Client: How does a nanobody grip a surface where exposed aromatic and aliphatic side chains lie among charged and polar ones? My target is TssJ, a type VI secretion system lipoprotein.

Target sequence: MRLRWIFVGLAAMSCLTGCGGAPSASPPTVVNLTIEATPDNNLTVDNKGAPLAIRVYQLAGAAGFNAAEFFPLYNDDDATLKTDLVHRDDFLLAPGASKSETIMPKDNVASIGVFGAYRGFQTAVWRVSFDVVPHKTIKVTVTAGHDGLVLKTDATGPK

Starting nanobody: EVQLVESGGGVVQPGGSLRLSCAASGFTFRNLIGYWYRQAAGIERELIASIFGETITDYVDSVKGRFTISRDNSENTMYLQMNSLRAEDTGLYYCAAEVFTPSSPGQEYWGQGTLVTVSS

Folding the sequences together gives this model.
């Protein structure tokens, strides 16, 4: 009498559909960003390179960033970019130095904006931007040089 | 009129420490970049440390880990703490600042320098 209960618990539900789980998700969105300063970046009056303050913006859209004036963006990027501003990283980039970062933007990020606080902001290219590619890894290089920022796409550049 | 004035230089033995100060007048700090340069006799000025705001710093390799740049915006003063000093650190130390205005390019202002001598 009482020998039948042994059957019940062992079916353990070996039918674990989706137990491999990993293939069910889209690949992450990844941006491998490198910013390279030339030795003559951000010249002083002595014609020597100087450190450049860099901001890397993760943006919900680039229109506000690309339309902004230098000083509103430099002094008050929260008020200038509003809801387009998702995230900001700041650093100093010495002449001839480089900095790389891996960005895994959230789903609401459409673009990356790079801002450089050039002494000669009236004539230098002090901003560039590019779109993320959802669920892909892209490699982007920005050169911070004598005349400003240049988007250099050596991984995706002219071939 | 914008002025930067360095102080705190002097003679120190190898392994010693000094703290340089850079007092600013004629402007208030706002999103500016501060610098320390040094110049040994017969060579060009070398940028050694920089600070953006209060916390974003950068150093050349030869001073990294030994020197610390900082600022106190309430005193309008920038500092360079120099530890583990070596003979090759001897030179004239300049502070500088990059100041932006809406109507002009970022302008660079320099102090006159303070001498640091590291000798045994």

Consultant: It has to cover greasy surface without burying charges unpaired. Every structure and outcome discussed here is computed, not measured. Numbering runs sequentially along each chain, with no antibody scheme, and each trial modifies the best design so far, the parent sequence.

Client: True or false: relative to the starting design, I33L would favor binding.

Consultant: False; predicted binding is unaffected. In CDR1, isoleucine contacts target A53 and L92, while leucine contacts P51 and L92. That looks like an even trade, and the parent sequence stays.

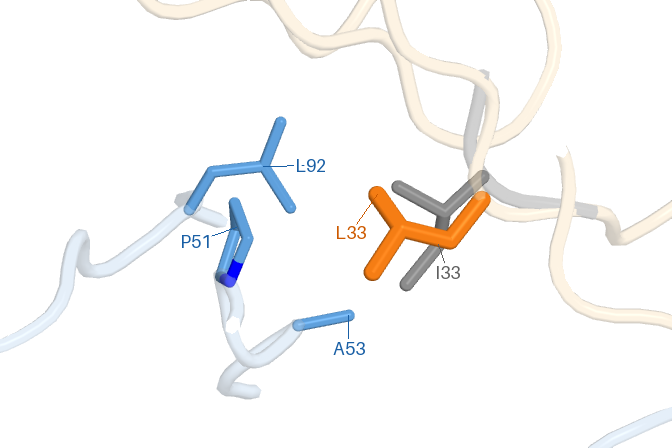
I33L beside target P51, A53 and L92, with the old side chain gray, the new one orange and target residues blue. Only one of the repeated predictions is pictured each time, with dashes for its possible hydrogen bonds; the text counts only contacts that most of the models share.

Client: Is the D58I+F100L+T101S variant a stronger binder than the parent sequence?

Consultant: Yes, it is predicted to be stronger, and it becomes the parent sequence. In CDR2, D58 only grazes target L92 and A94, whereas isoleucine rests against both and P51, plausibly suiting that nonpolar patch better than a charge. In CDR3, L100 keeps target F70, F71, Y74 and A117 but gives up Y118, R119 and F121. Binder position 101 remains peripheral. This trial alone cannot assign the credit.

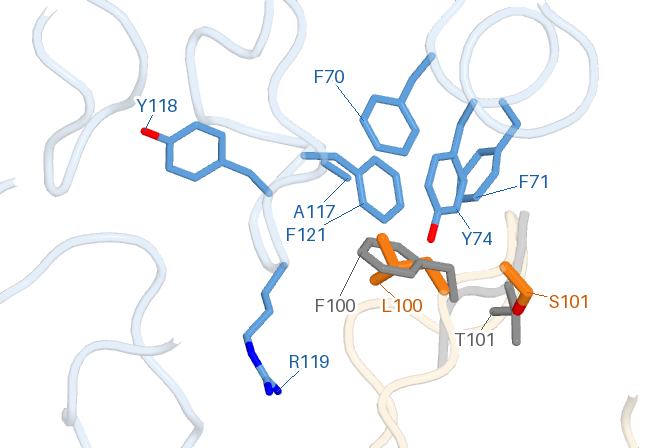
F100L and T101S near target F70, F71, Y74 and F121.

Client: Pick the word for binding after N31L+L32V+I58W: stronger or weaker?

Consultant: Weaker, by prediction, so none is kept. In CDR1, L31 retains a backbone hydrogen bond to target Y74 but loses asparagine's packing there and its bonds to target R55 and the Y74 backbone. Binder position 32 hardly participates either way. W58 reaches the same target residues as isoleucine, while binder Y35 loses target P51. Tryptophan may crowd that patch, but the mutations cannot be separated.

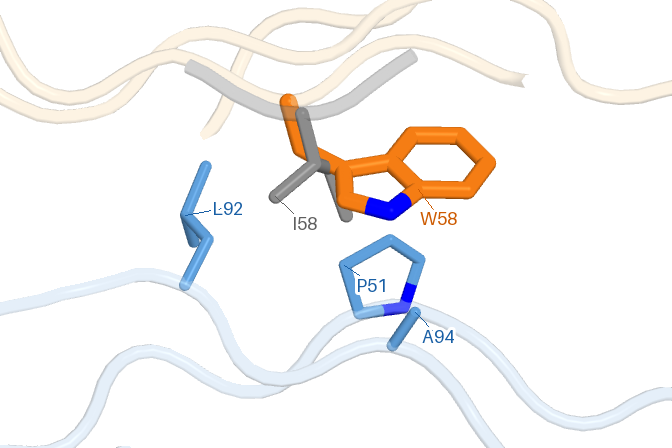
I58W against target P51, L92 and A94.

Client: Should I58T go into the affinity-maturation round?

Consultant: No; it seems to undermine modelled binding. Threonine keeps target L92 but loses P51 and A94, and binder N31 also loses its packing against target Y74. The larger, wholly nonpolar isoleucine probably covers the patch better, and it stays.

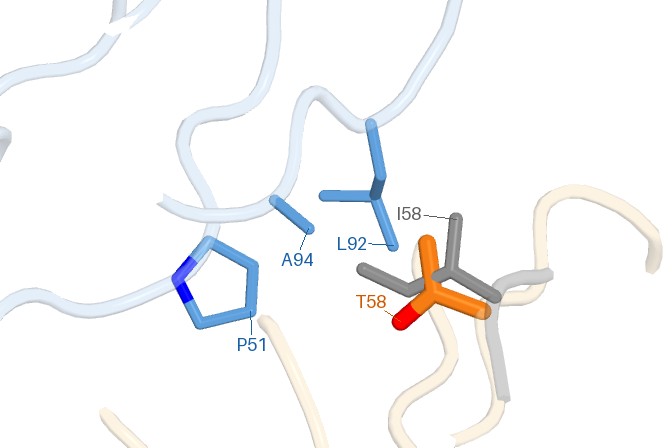
I58T beside target P51, L92 and A94.

Client: How would you characterise the impact of N31G on the bound state?

Consultant: The computed bound state is about as stable as before. Glycine gives up the side-chain contacts with target R55 and Y74 but keeps its own backbone hydrogen bond to Y74. The asparagine side chain therefore seems dispensable, although the parent sequence retains it.

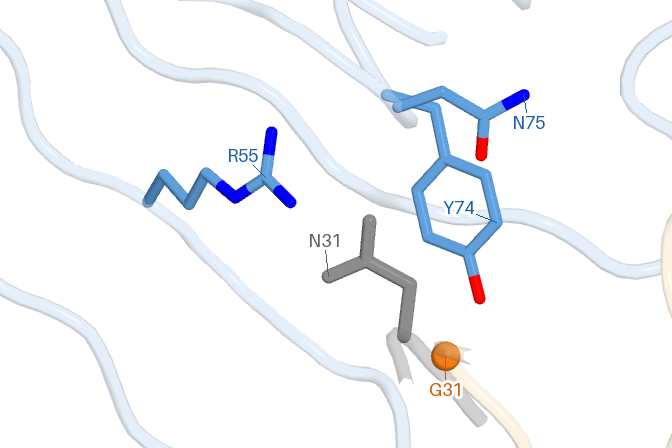
N31G near target R55, Y74 and N75.

Client: Would the binder bind better or worse after L100G?

Consultant: Far worse, the prediction says. Leucine nestles among target F70, F71, Y74 and A117, while glycine merely brushes F71. Removing the side chain probably leaves this aromatic cluster unfilled and may loosen CDR3. Leucine stays.

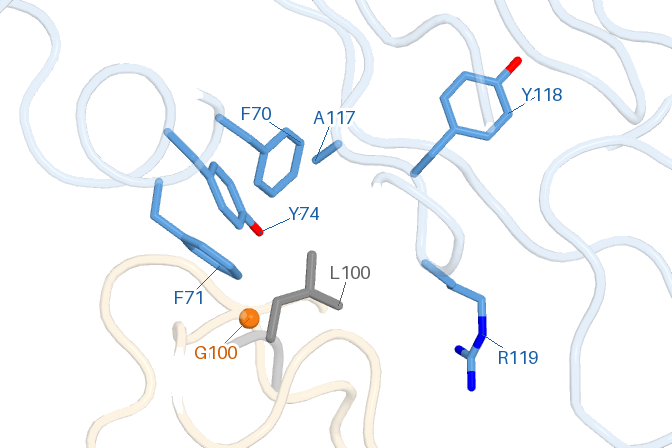
L100G facing target F70, F71, Y74 and A117.

Client: True or false: relative to the parent sequence, I56K would favor binding.

Consultant: False; it is expected to disfavor binding and is dropped. This CDR2 isoleucine lies along target strand residues D90, F91 and L92. Lysine keeps D90 and F91 and adds a hydrogen bond to the D90 backbone, but loses L92. The new bond apparently does not repay the lost nonpolar contact.

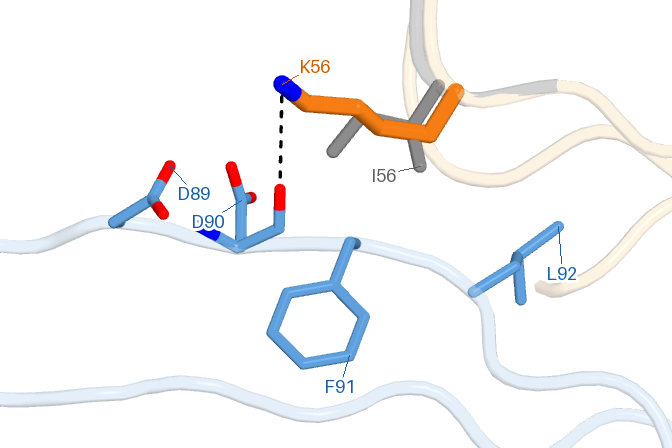
I56K along target D89, D90, F91 and L92.

Client: On the present parent sequence, does I33L make a stronger binder?

Consultant: No, the two are predicted to be equivalent, so I33 stays. Either side chain touches target L92. Elsewhere, binder R45 gains a salt bridge to target D46 and binder E108 meets target T44, without evident benefit.

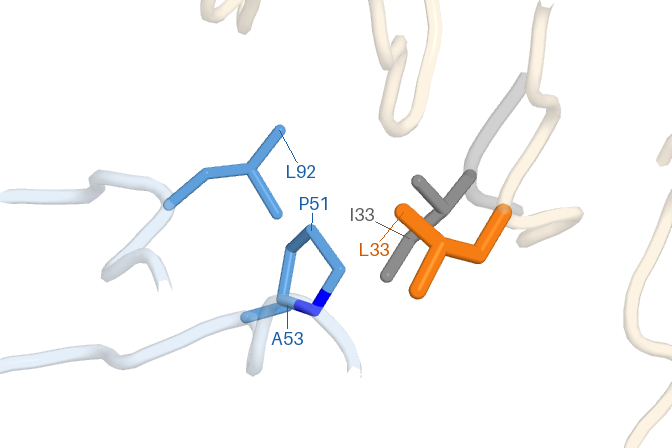
I33L near target P51, A53 and L92.

Client: Stronger or weaker with L100F?

Consultant: Neither; modelled binding is about equal, and leucine stays. Restoring phenylalanine adds target Y118, R119 and F121 to leucine's contacts, so filling the shared core appears sufficient. This also suggests that the earlier gain comes from D58I or T101S, with the I58T result pointing toward position 58.

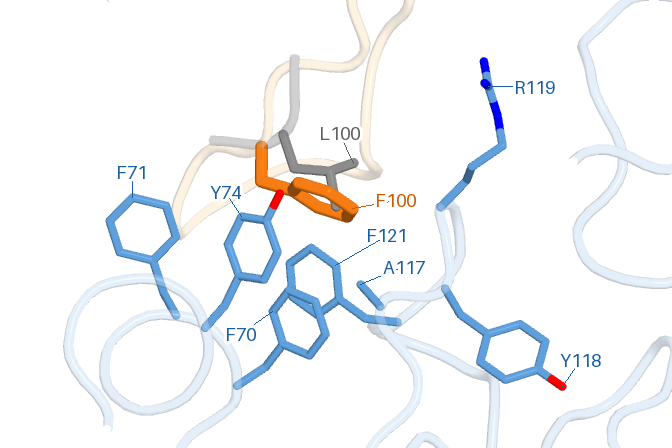
L100F amid target F70, F71, Y74, Y118, R119 and F121.

Client: Does F52D belong in the affinity-maturation round?

Consultant: No; it seems to undermine predicted binding severely. In CDR2, phenylalanine covers target A53 and L92, whereas aspartate reaches only L92. The likely cost is both lost coverage and a carboxylate partly stripped of water against nonpolar surface.

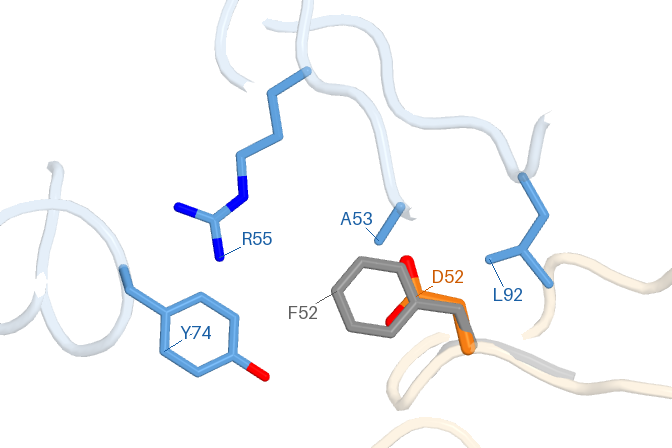
F52D near target A53, R55, Y74 and L92.

Client: What does P105R do to the bound state?

Consultant: The modelled bound state is stabilised, and R105 joins the parent sequence. This CDR3 proline only skims target R119, F121 and Q122, while arginine lies against R119 and G120. Binder E98 also gains a hydrogen bond to target N42, the binder S104 backbone bonds to target Q122, and binder E108 touches target T44. The benefit may come from arginine's reach or from the loop settling differently without proline.

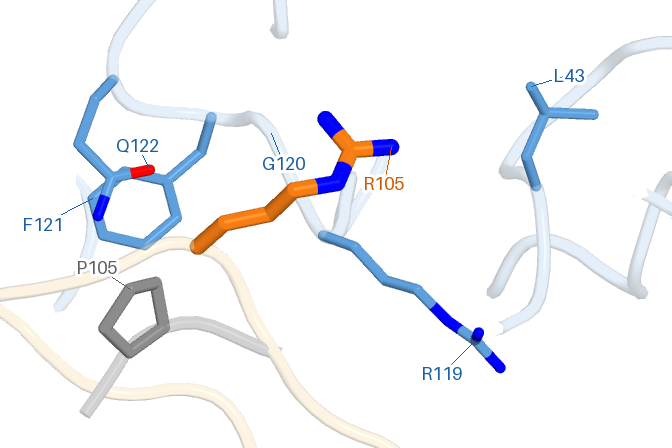
P105R beside target L43, R119, G120 and Q122.

Client: Would binding be better or worse after S50K+S104Y+G106Q?

Consultant: Much worse, by prediction, so all are discarded. In the parent sequence, CDR2's S50 sits at the edge of target P51 and L92, while the backbones of CDR3's S104 and G106 bond to target Q122 and R119, respectively. The variant cannot be placed reliably on the target, so it offers no contacts to explain the loss. Lysine might intrude on the nonpolar patch, or the loop might need glycine, but these are guesses.

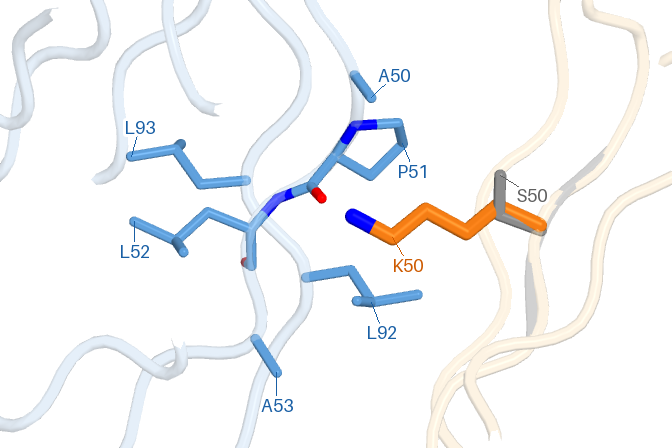
S50K, with the variant laid onto the earlier design's pose, near target P51, A53 and L92.

Client: True or false: I56S would favor binding.

Consultant: False; computed binding weakens, and isoleucine stays. Serine bonds to the target D90 backbone and keeps F91, but no longer packs against D90 or L92. Binder F52 trades target Y74 for D90, and binder E108 loses target T44. As with lysine, a hydrogen bond seems a poor substitute for nonpolar coverage.

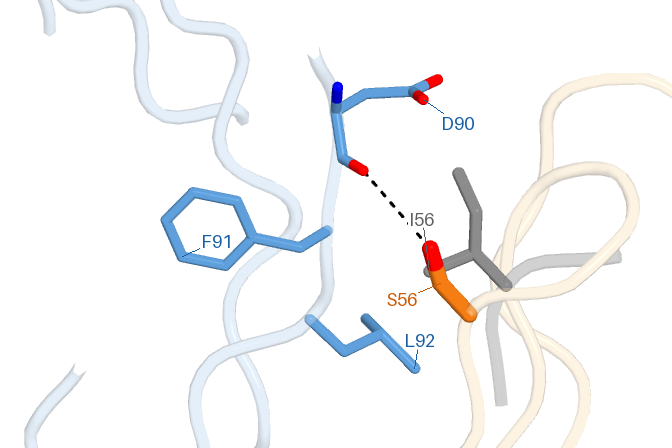
I56S along target D90, F91 and L92.

Client: Is the E108D variant a stronger binder than the parent sequence?

Consultant: Yes, it is predicted to be stronger, and it is carried forward. This CDR3 glutamate forms a salt bridge with target R119 and leans on T44 and R119. Aspartate keeps only the salt bridge. The contacts do not explain the gain, though a shorter side chain may sacrifice less freedom on binding.

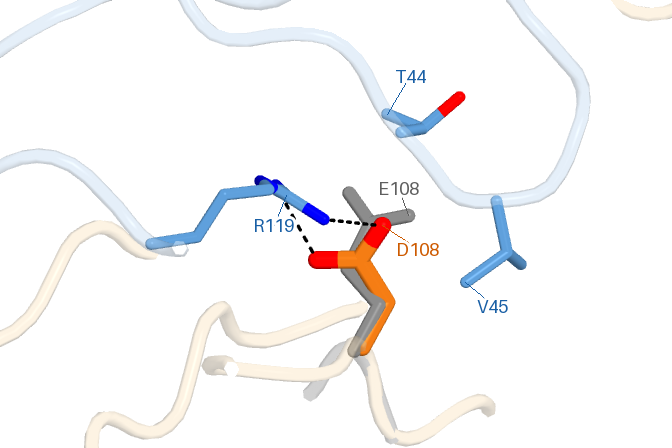
E108D near target T44, V45 and R119.

Client: Which word fits the Y35D variant's binding: stronger or weaker?

Consultant: Weaker, by a large predicted margin, so tyrosine stays. Both residues at this CDR1 position touch target P51, and binder S50 even gains contact with it. Chemistry is the likelier explanation: an aromatic ring suits proline's nonpolar ring, whereas a carboxylate there gives up water for little return.

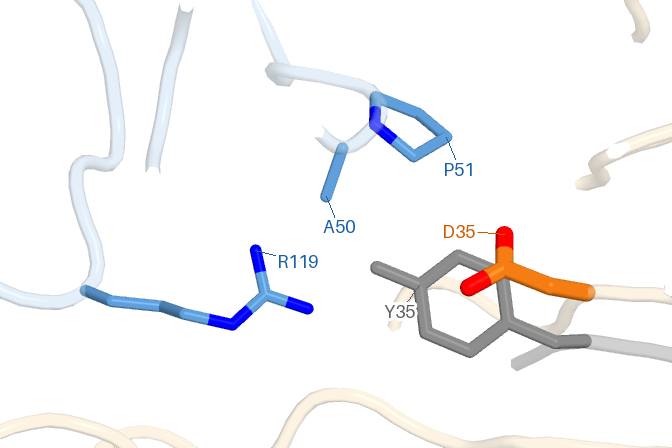
Y35D near target A50, P51 and R119.

Client: Which design is best overall?

Consultant: The one carrying D58I+F100L+T101S+P105R+E108D. It is predicted to bind far better than the starting nanobody, with a confidently modelled interface.

Final sequence: EVQLVESGGGVVQPGGSLRLSCAASGFTFRNLIGYWYRQAAGIERELIASIFGETITIYVDSVKGRFTISRDNSENTMYLQMNSLRAEDTGLYYCAAEVLSPSSRGQDYWGQGTLVTVSS

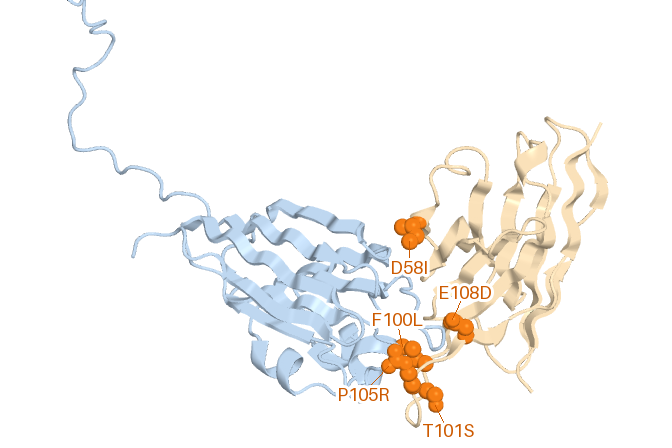
The final complex, with the target pale blue, the binder pale orange and side chains that differ from the start as orange spheres.

Client: So what does this target want from a binder?

Consultant: The predictions favor nonpolar coverage of two patches. Around target P51, A53 and L92, they favor aromatic rings at binder positions 35 and 52 and isoleucines at 56 and 58, with isoleucine or leucine at 33. The target's F70, F71 and Y74 cluster calls for a substantial hydrophobic side chain at binder position 100, where leucine and phenylalanine serve about equally.

Around target R119, they favor a polar CDR3: salt bridges from binder E98 and D108, arginine at 105, and backbone hydrogen bonds from S104 and G106. The side chain at binder position 31 seems to matter little.

They argue against aspartate at binder positions 35 and 52, polar replacements at 56 and 58, glycine at 100, and the combinations N31L+L32V+I58W and S50K+S104Y+G106Q. Here, matching the local chemistry appears to matter more than adding contacts.